Interviewer: The binder covers a largely helical surface on a cyclic nucleotide-binding domain-containing protein from Gammaproteobacteria.

The target's sequence is: MAGLGRLYQDGEIIFRQGETGNCMYVVQDGTVEAIAESNGEEVVLRTLGKNDFFGEMALFEKDVRTATIRAVGPARVLTIDRRNFLRGVVEDPSLAMRMVKTMSHRIRDLTGRLARYENTASLGET

The starting minibinder, 63 residues long, is: SLDNLSPEELVEEIAKGLRYVVFLLQAAGATEDEIRAIIREIAKPYKRLREIAEEVLSYFFDN

Backbone model:
């Protein structure tokens, strides 16, 4: 059974762009937003809600955070380090399978972008 | 943050993503045969992706 995450208040930072991470996170309740800071400006990249996850690449390899994550209103966010992830997946693989689904969509998106560079006639046609 | 990647950088990001999927499936207890099937299904729509997927599978399963 997944543990109970920490409660974050409106505007509270889960982690900042540029930090090195070693864990992932799951939104259990409420909303967080991913923010990129460039040239003194903030851009909201995405909004994440219940059952969404972020920071997951840190489970796999050393990862420098490419965005700041900030709570929008009260949010409950579970922190999962690699050890706890591996143990939890043995008992219930559902999170890992959701992560596979999310990653496969990202892989196909990247491949579509690659195909446009390499002339889609040779890559995407039957 | 991936909008300006070169083709070479895109290939590496695709390969990295596929390796991550293998990692997740191994952690979930999937067998080699199950992992190959899932990776092939992800790669099915694109010839280039199938080529990258074969390299990734070889890295993990062919010595």
């Amino acid at each position: 059974m997944a543990g109970l995450g920490r409660l974050y208040q409106d505007g509270e930072i889960i982690f900042r762009q540029g930090e090195t991470g070693n864990c992932m996170y799951v939104v259990q309740d409420g909303t967080v937003e991913a923010i990129a800071e460039s040239n003194g400006e903030e851009v909201v990249l995405r909004t994440l809600g219940k059952n969404d996850f972020f920071g997951e690449m840190a489970l796999f390899e050393k990862d420098v955070r490419t965005a700041t994550i900030r709570a929008v209103g009260p949010a409950r966010v579970l922190t999962i380090d690699r050890r706890n992830f591996l143990r939890g997946v043995v008992e219930d693989p559902s999170l890992a399978m959701r992560m596979v689904k999310t990653m496969s969509h990202r892989i196909r998106d990247l491949t579509g972008r690659l195909a446009r560079y390499e002339n889609t006639a040779s890559l995407g046609e039957t | 943050s991936l909008d300006n990647l070169s083709p070479e950088e895109l290939v590496e990001e695709i390969a990295k993503g596929l390796r991550y999927v293998v990692f997740l499936l191994q952690a979930a207890g999937a067998t080699e045969d199950e992992i190959r099937a899932i990776i092939r299904e992800i790669a099915k729509p694109y010839k280039r992706l199938r080529e990258i997927a074969e390299e990734v599978l070889s890295y993990f399963f062919d010595n």

What does that surface offer?

Designer: It has a hydrophobic stretch running from Phe60 past Met103 and Ile107 to Leu114, with charged residues alongside. All structures here are computed, and every effect on binding is a judgment from a modelled interface rather than a measurement.

Interviewer: The first trial is p.Leu18Lys, in the binder's first helix, where leucine rests against target Ile107. What happens?

Designer: Predicted affinity is far lower, so the starting sequence remains the working design. Lysine still reaches Ile107, but the backbone hydrogen bonds from binder Glu41 and Ile42 to target Arg108 disappear. Placing a charge against a hydrophobic residue is probably costly.

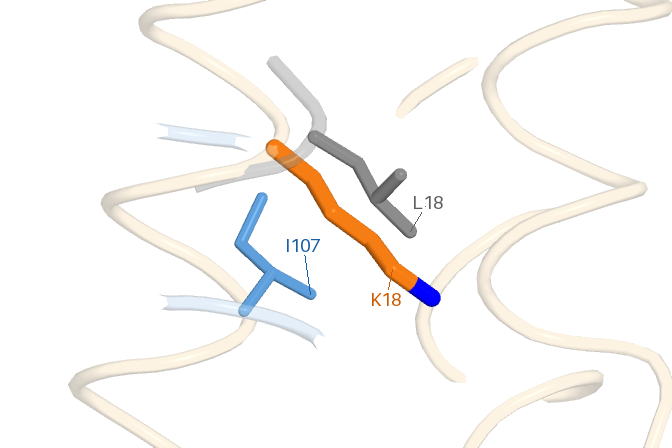
The p.Leu18Lys replacement beside target Ile107, with the old side chain gray, the new one orange and target residues blue. Throughout, dashed lines are the polar contacts of just the one model drawn; only those that persist from model to model count as bonds in the text.

Interviewer: In the third helix, binder Leu49 touches target Ile107 and Thr111. How does p.Leu49Lys fare?

Designer: It is expected to be a weaker binder, and leucine stays. Lysine keeps the Thr111 contact but loses Ile107, suggesting that its flexible, charged side chain is a poor substitute for branched hydrocarbon here.

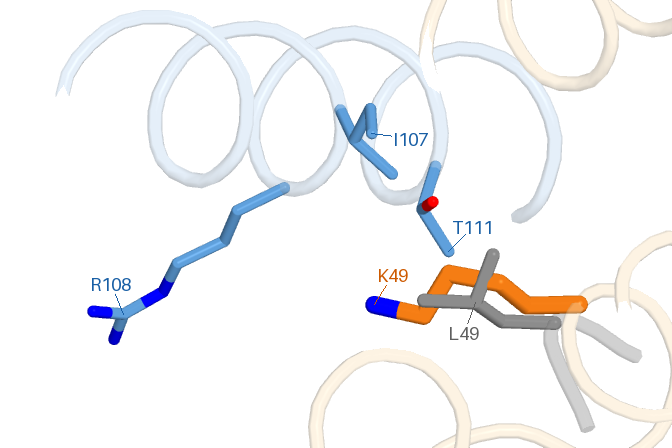
The p.Leu49Lys replacement with target Ile107, Arg108 and Thr111.

Interviewer: Binder Gly17 only grazes target Met103 and Ile107. What comes of p.Gly17Asp?

Designer: Predicted affinity is about the same, so glycine remains. Aspartate lies against both residues and forms a salt bridge with target Arg106, as does binder Glu13. The cost of stripping water from the carboxylate may cancel what those pairings offer.

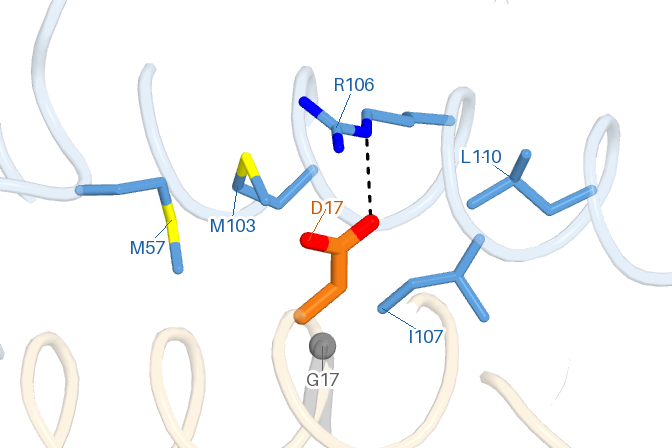
The p.Gly17Asp replacement near target Met103, Arg106 and Ile107.

Interviewer: Back at binder Leu49, against target Ile107 and Thr111, what does p.Leu49Phe do?

Designer: This variant is expected to be a much weaker binder and is dropped. The ring touches both residues, yet binder Glu41, Ile42 and Pro45 lose their contacts with target Arg108. Its bulk may displace that neighboring segment. Together with the lysine result, this suggests that shape matters here as well as hydrophobicity.

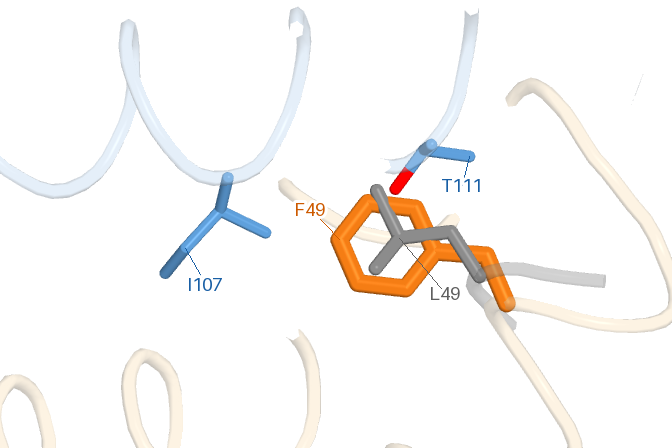
The p.Leu49Phe replacement with target Ile107 and Thr111.

Interviewer: What about p.Val11Trp, where the first helix's valine meets target Leu114?

Designer: Predicted affinity is much lower, and valine stays. Tryptophan reaches target Thr111 as well as Leu114, but binder Leu10 loses target Arg113 and binder Ile14 loses Leu114. The large indole probably disrupts the close fit of its neighbors along the helix.

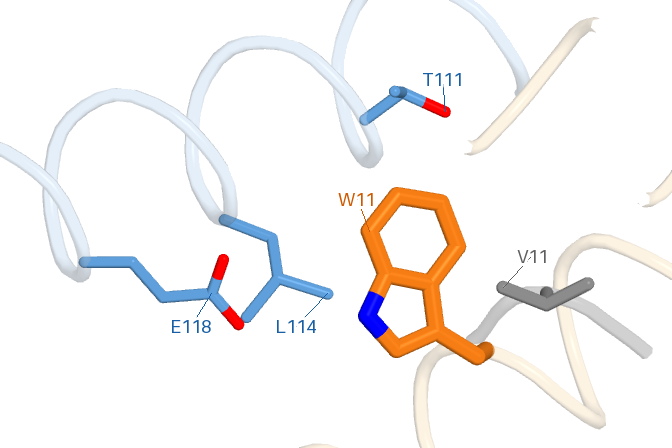
The p.Val11Trp replacement near target Thr111, Leu114 and Glu118.

Interviewer: Binder Tyr20 sits against target Glu56, Met57, Phe60 and Met103, and hydrogen-bonds to the Glu56 backbone. How does p.Tyr20Phe turn out?

Designer: It is expected to be a stronger binder and becomes the working design. The hydrogen bond goes with the hydroxyl, but the ring keeps its neighbors and, in this prediction, also reaches target Phe53 and Met99. A wholly nonpolar ring may settle better into this mostly hydrophobic site. A hydrogen bond does not always repay the cost of burying a polar group.

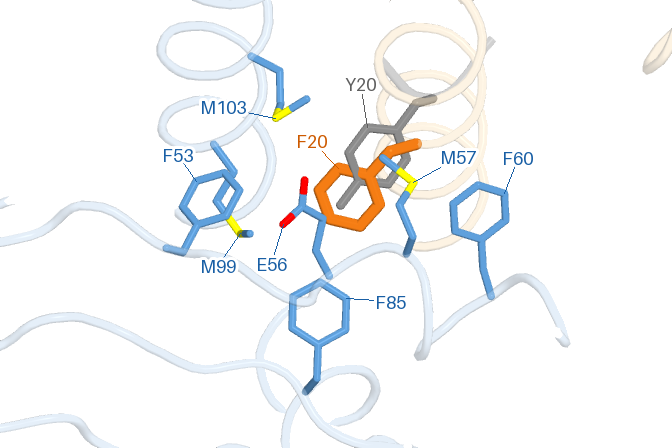
The p.Tyr20Phe replacement among target Phe53, Glu56, Met57, Phe60, Met99 and Met103.

Interviewer: A helical turn along, binder Phe23 contacts target Phe60, Phe85 and Leu86. What follows from p.Phe23Arg?

Designer: Predicted affinity is higher, so Arg23 joins Phe20 in the working design. Of those partners, arginine keeps only Phe60. Nearby, binder Leu24 trades target Val100 for Ala96, and binder Arg19 leaves Phe60. These contacts do not readily explain the gain. A positive charge might suit the neighborhood of target Glu61, though Arg23 shows no salt bridge.

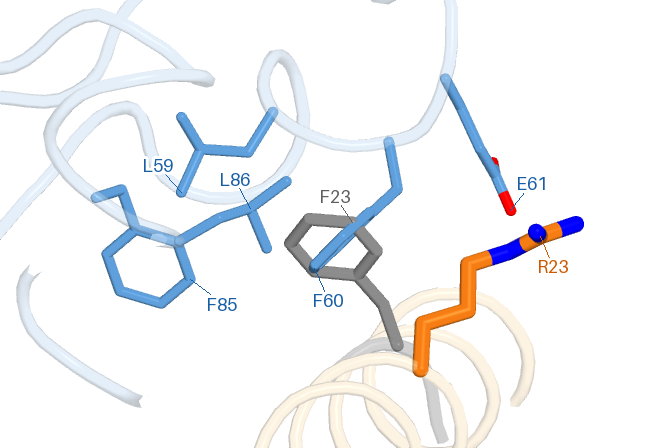
The p.Phe23Arg replacement with target Phe60, Glu61, Phe85 and Leu86.

Interviewer: With that arginine resting on target Phe60, what does p.Arg23Leu give?

Designer: A weaker binder is expected, and arginine is retained. Leucine also touches Phe60, so that contact alone cannot explain the difference. Both hydrophobic residues fare worse than arginine, which hints that its charge or long, polar side chain is useful.

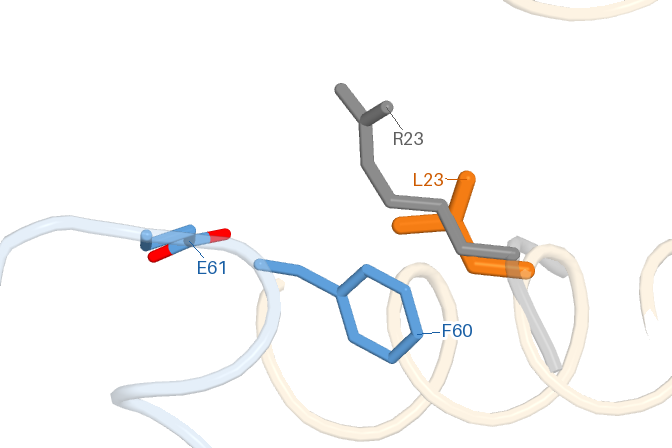
The p.Arg23Leu replacement beside target Phe60 and Glu61.

Interviewer: Binder Lys47, in the third helix, has no consistent contact with the target. What is the effect of p.Lys47Glu?

Designer: Predicted affinity is essentially unchanged, and lysine stays. Glutamate finds no lasting partner either, so the charge reversal is probably too far from the target to matter.

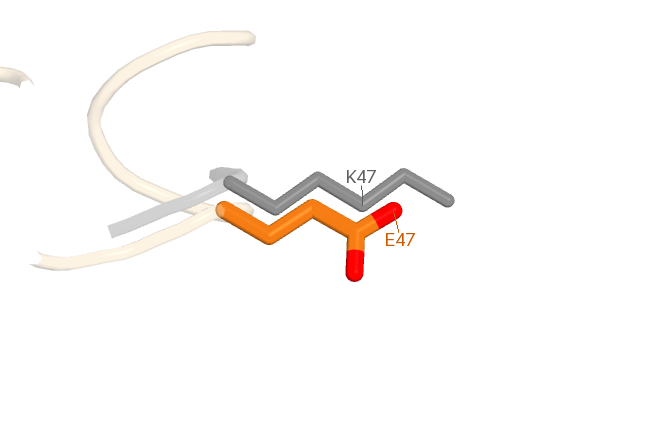
The p.Lys47Glu replacement, with no target residue near enough to draw.

Interviewer: And p.Leu18Gly, which removes the binder side chain lying against target Ile107?

Designer: That is expected to bind about as well, and the working design keeps leucine. Glycine hardly reaches Ile107. The leucine contact therefore seems dispensable, and the earlier lysine penalty more likely comes from what is introduced than from what is removed.

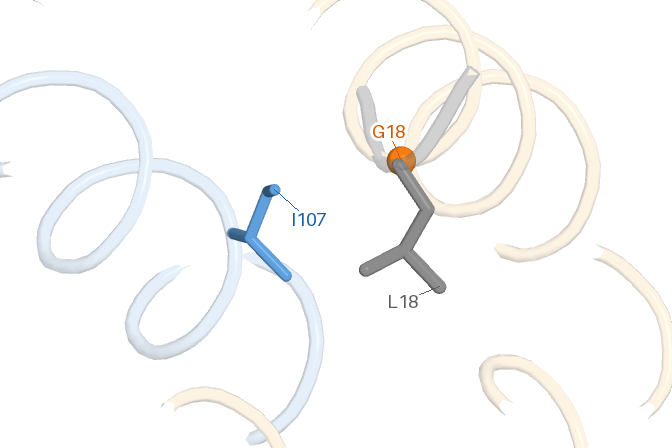
The p.Leu18Gly replacement beside target Ile107.

Interviewer: In the binder's opening loop, Leu2 has no regular target partner in the working design. How does p.Leu2Phe do?

Designer: There is little change in predicted affinity, so it is not adopted. Phenylalanine just brushes target Val43, while binder Leu5 picks up target Leu45. Such peripheral contacts probably contribute little.

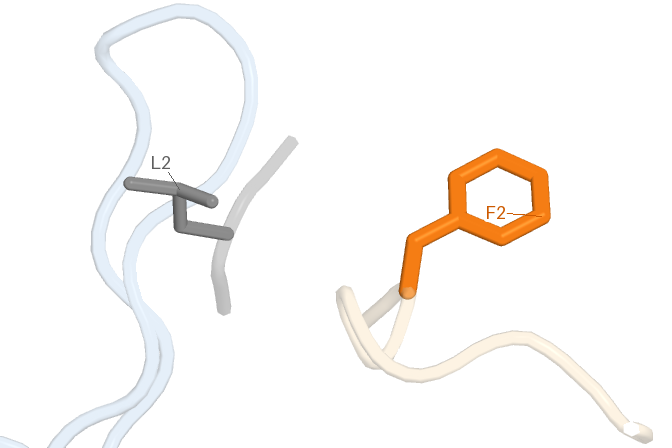
The p.Leu2Phe replacement, with the old binder overlaid on the new arrangement and no target residue close enough to draw.

Interviewer: Binder Pro7, early in the first helix, leans on target Tyr117. What happens with p.Pro7Met?

Designer: Predicted affinity holds about level, and proline remains. Methionine spans target Leu114, Tyr117 and Glu118, but restraining a flexible side chain may cost as much as the wider contact provides.

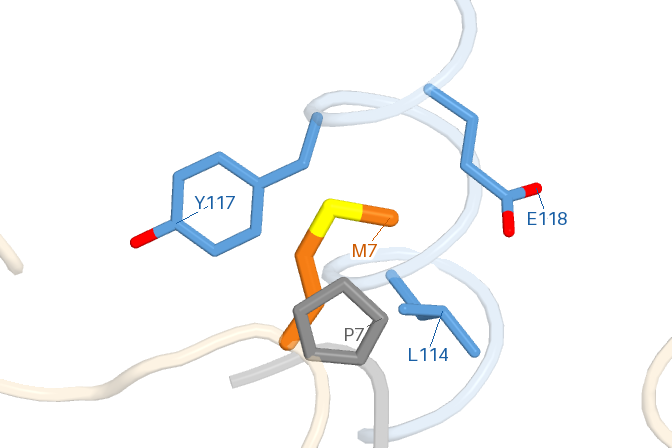
The p.Pro7Met replacement with target Leu114, Tyr117 and Glu118.

Interviewer: What of p.Asp3Asn, where the binder's loop aspartate now only skims target Arg113?

Designer: It is expected to be a comparable binder and is not carried forward. Asparagine lightly touches target Val44, Leu45 and Arg113. Elsewhere, binder Leu10 gains target Leu110 and binder Ala27 gains target Phe60. The negative charge at this position appears unimportant.

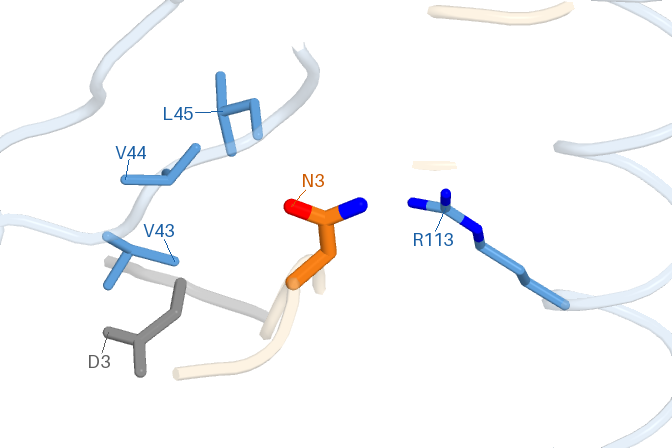
The p.Asp3Asn replacement near target Val43, Val44, Leu45 and Arg113, with the old binder overlaid on the new arrangement.

Interviewer: In the second helix, binder Ile42 touches target Ser104, and its backbone hydrogen-bonds to target Arg108. What does p.Ile42Phe bring?

Designer: Lower predicted affinity, so isoleucine stays. Phenylalanine preserves both interactions and adds target Ile107, but binder Glu41 and Pro45 lose Arg108, and binder Tyr46 loses target Gly112. As at position 49, a ring may unsettle the surrounding fit.

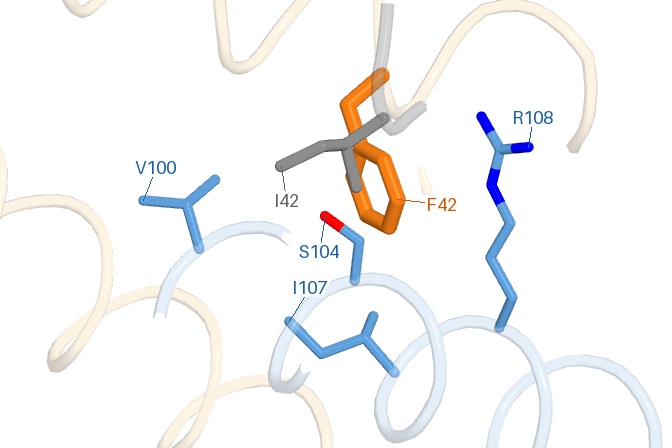
The p.Ile42Phe replacement among target Val100, Ser104, Ile107 and Arg108.

Interviewer: Binder Phe20 currently contacts target Glu56, Phe60, Met99 and Met103. How does p.Phe20Gln compare?

Designer: It is expected to be a far weaker binder, so phenylalanine is kept. Glutamine hydrogen-bonds to the backbone of target Met57 and touches Met57 and Glu61, giving up the ring's partners. As with tyrosine, a hydrogen bond seems worth less here than well-seated nonpolar surface.

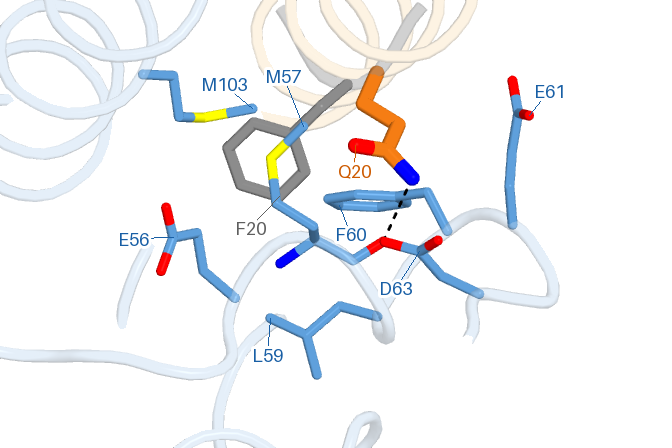
The p.Phe20Gln replacement with target Glu56, Met57, Phe60, Glu61 and Met103.

Interviewer: Binder Tyr46, in the loop before the third helix, lies over target Thr111 and Gly112. What about p.Tyr46Phe?

Designer: Predicted affinity barely moves, and tyrosine remains. Phenylalanine covers the same residues plus target Arg108, while binder Asn4 gains a hydrogen bond to the target's Glu41. The ring probably does the work at this position, with or without a hydroxyl.

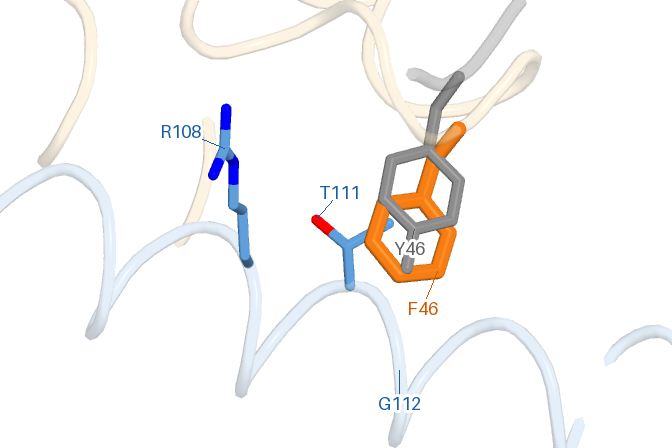
The p.Tyr46Phe replacement beside target Arg108, Thr111 and Gly112.

Interviewer: Binder Leu24 nestles against target Phe85, Ala96 and Met99. What is the result of p.Leu24Gly?

Designer: Similar affinity is predicted, and leucine stays. Glycine makes only glancing contact there, while binder Phe20 gains target Met24 and Phe85. That extra packing may compensate for the missing side chain.

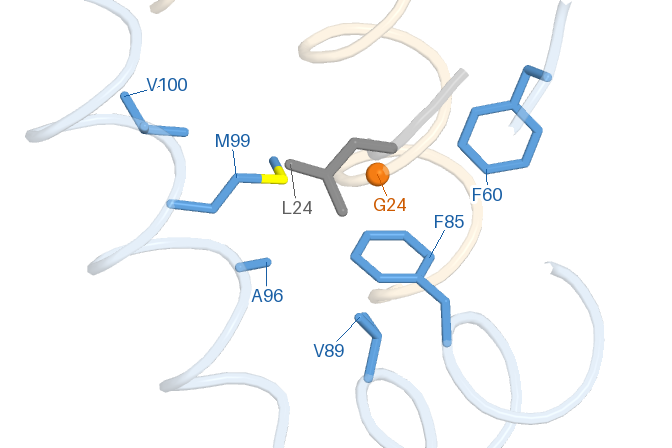
The p.Leu24Gly replacement near target Phe85, Val89, Ala96 and Met99.

Interviewer: How does p.Leu10Ile go, given that this binder leucine touches target Arg113 and Leu114?

Designer: It is expected to bind with much the same strength and is left out. Isoleucine keeps both partners and adds target Leu110 and Tyr117. Either aliphatic shape seems adequate, and touching more residues need not mean a better fit.

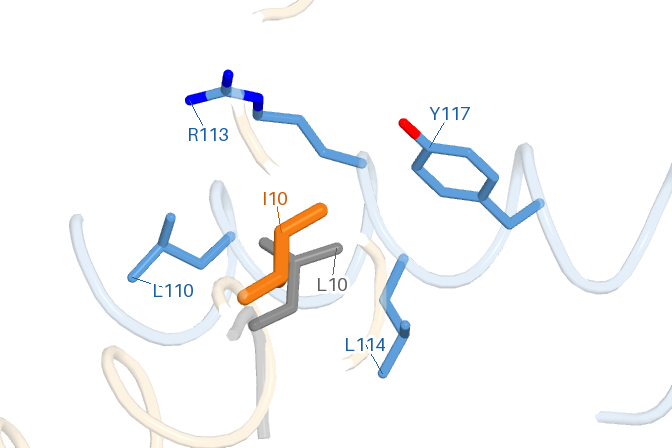
The p.Leu10Ile replacement with target Leu110, Arg113, Leu114 and Tyr117.

Interviewer: Returning to binder Leu18 and its contact with target Ile107, what does p.Leu18Ile do?

Designer: Predicted affinity is about unchanged, so leucine remains. Isoleucine rests on Ile107 too. With glycine and isoleucine both tolerated, the trouble with lysine is probably its charge or length.

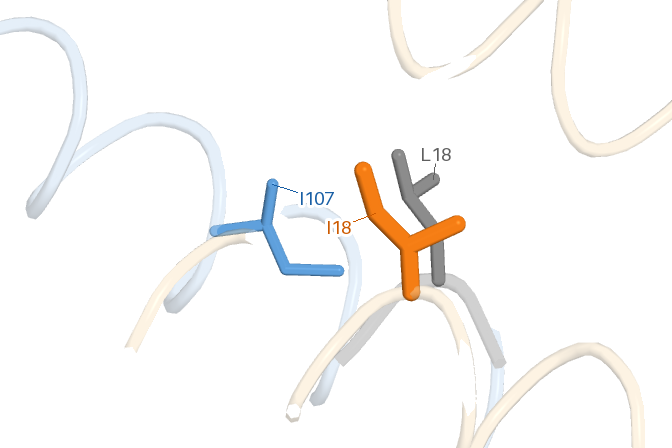
The p.Leu18Ile replacement beside target Ile107.

Interviewer: Which design comes out best overall?

Designer: The one carrying p.Tyr20Phe and p.Phe23Arg. Its predicted affinity is far higher than the starting design's, and its interface is modelled with confidence.

Its sequence is: SLDNLSPEELVEEIAKGLRFVVRLLQAAGATEDEIRAIIREIAKPYKRLREIAEEVLSYFFDN

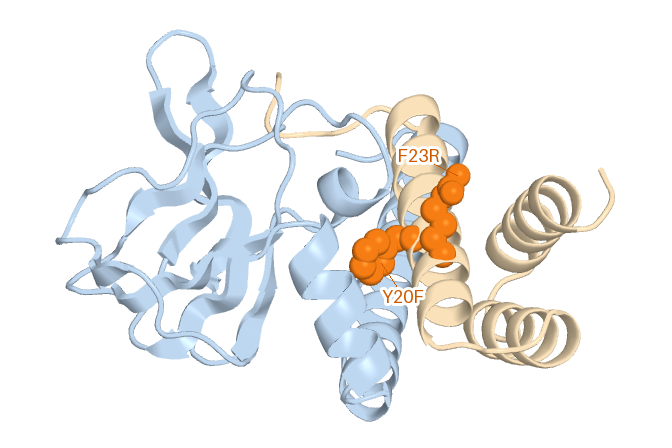
The whole final complex, with the target pale blue, the binder pale orange and the side chains changed by p.Tyr20Phe and p.Phe23Arg as orange spheres.

Interviewer: What does this target want from a binder?

Designer: The predictions favor a first helix that lays nonpolar side chains along the target's hydrophobic stretch. At binder position 20, they prefer phenylalanine to tyrosine or glutamine, against target Phe60, Met99 and Met103. At position 23, they prefer arginine to phenylalanine or leucine. Close by, binder Lys16 and Arg19 form modelled salt bridges with target Asp63 and Glu61, respectively, though no trial tests their worth.

They also favor modest aliphatic side chains, as in binder Val11, Ile42 and Leu49, facing the target helix from Ser104 to Leu114. Larger aromatics at those positions lower predicted affinity, as does lysine at 18 or 49. Several of those setbacks coincide with lost backbone hydrogen bonds to target Arg108, so that arrangement looks worth preserving. Binder positions 18 and 24 each tolerate glycine, and the replacements tried at 2, 3, 7, 10, 17, 46 and 47 make little predicted difference, even when they add contacts.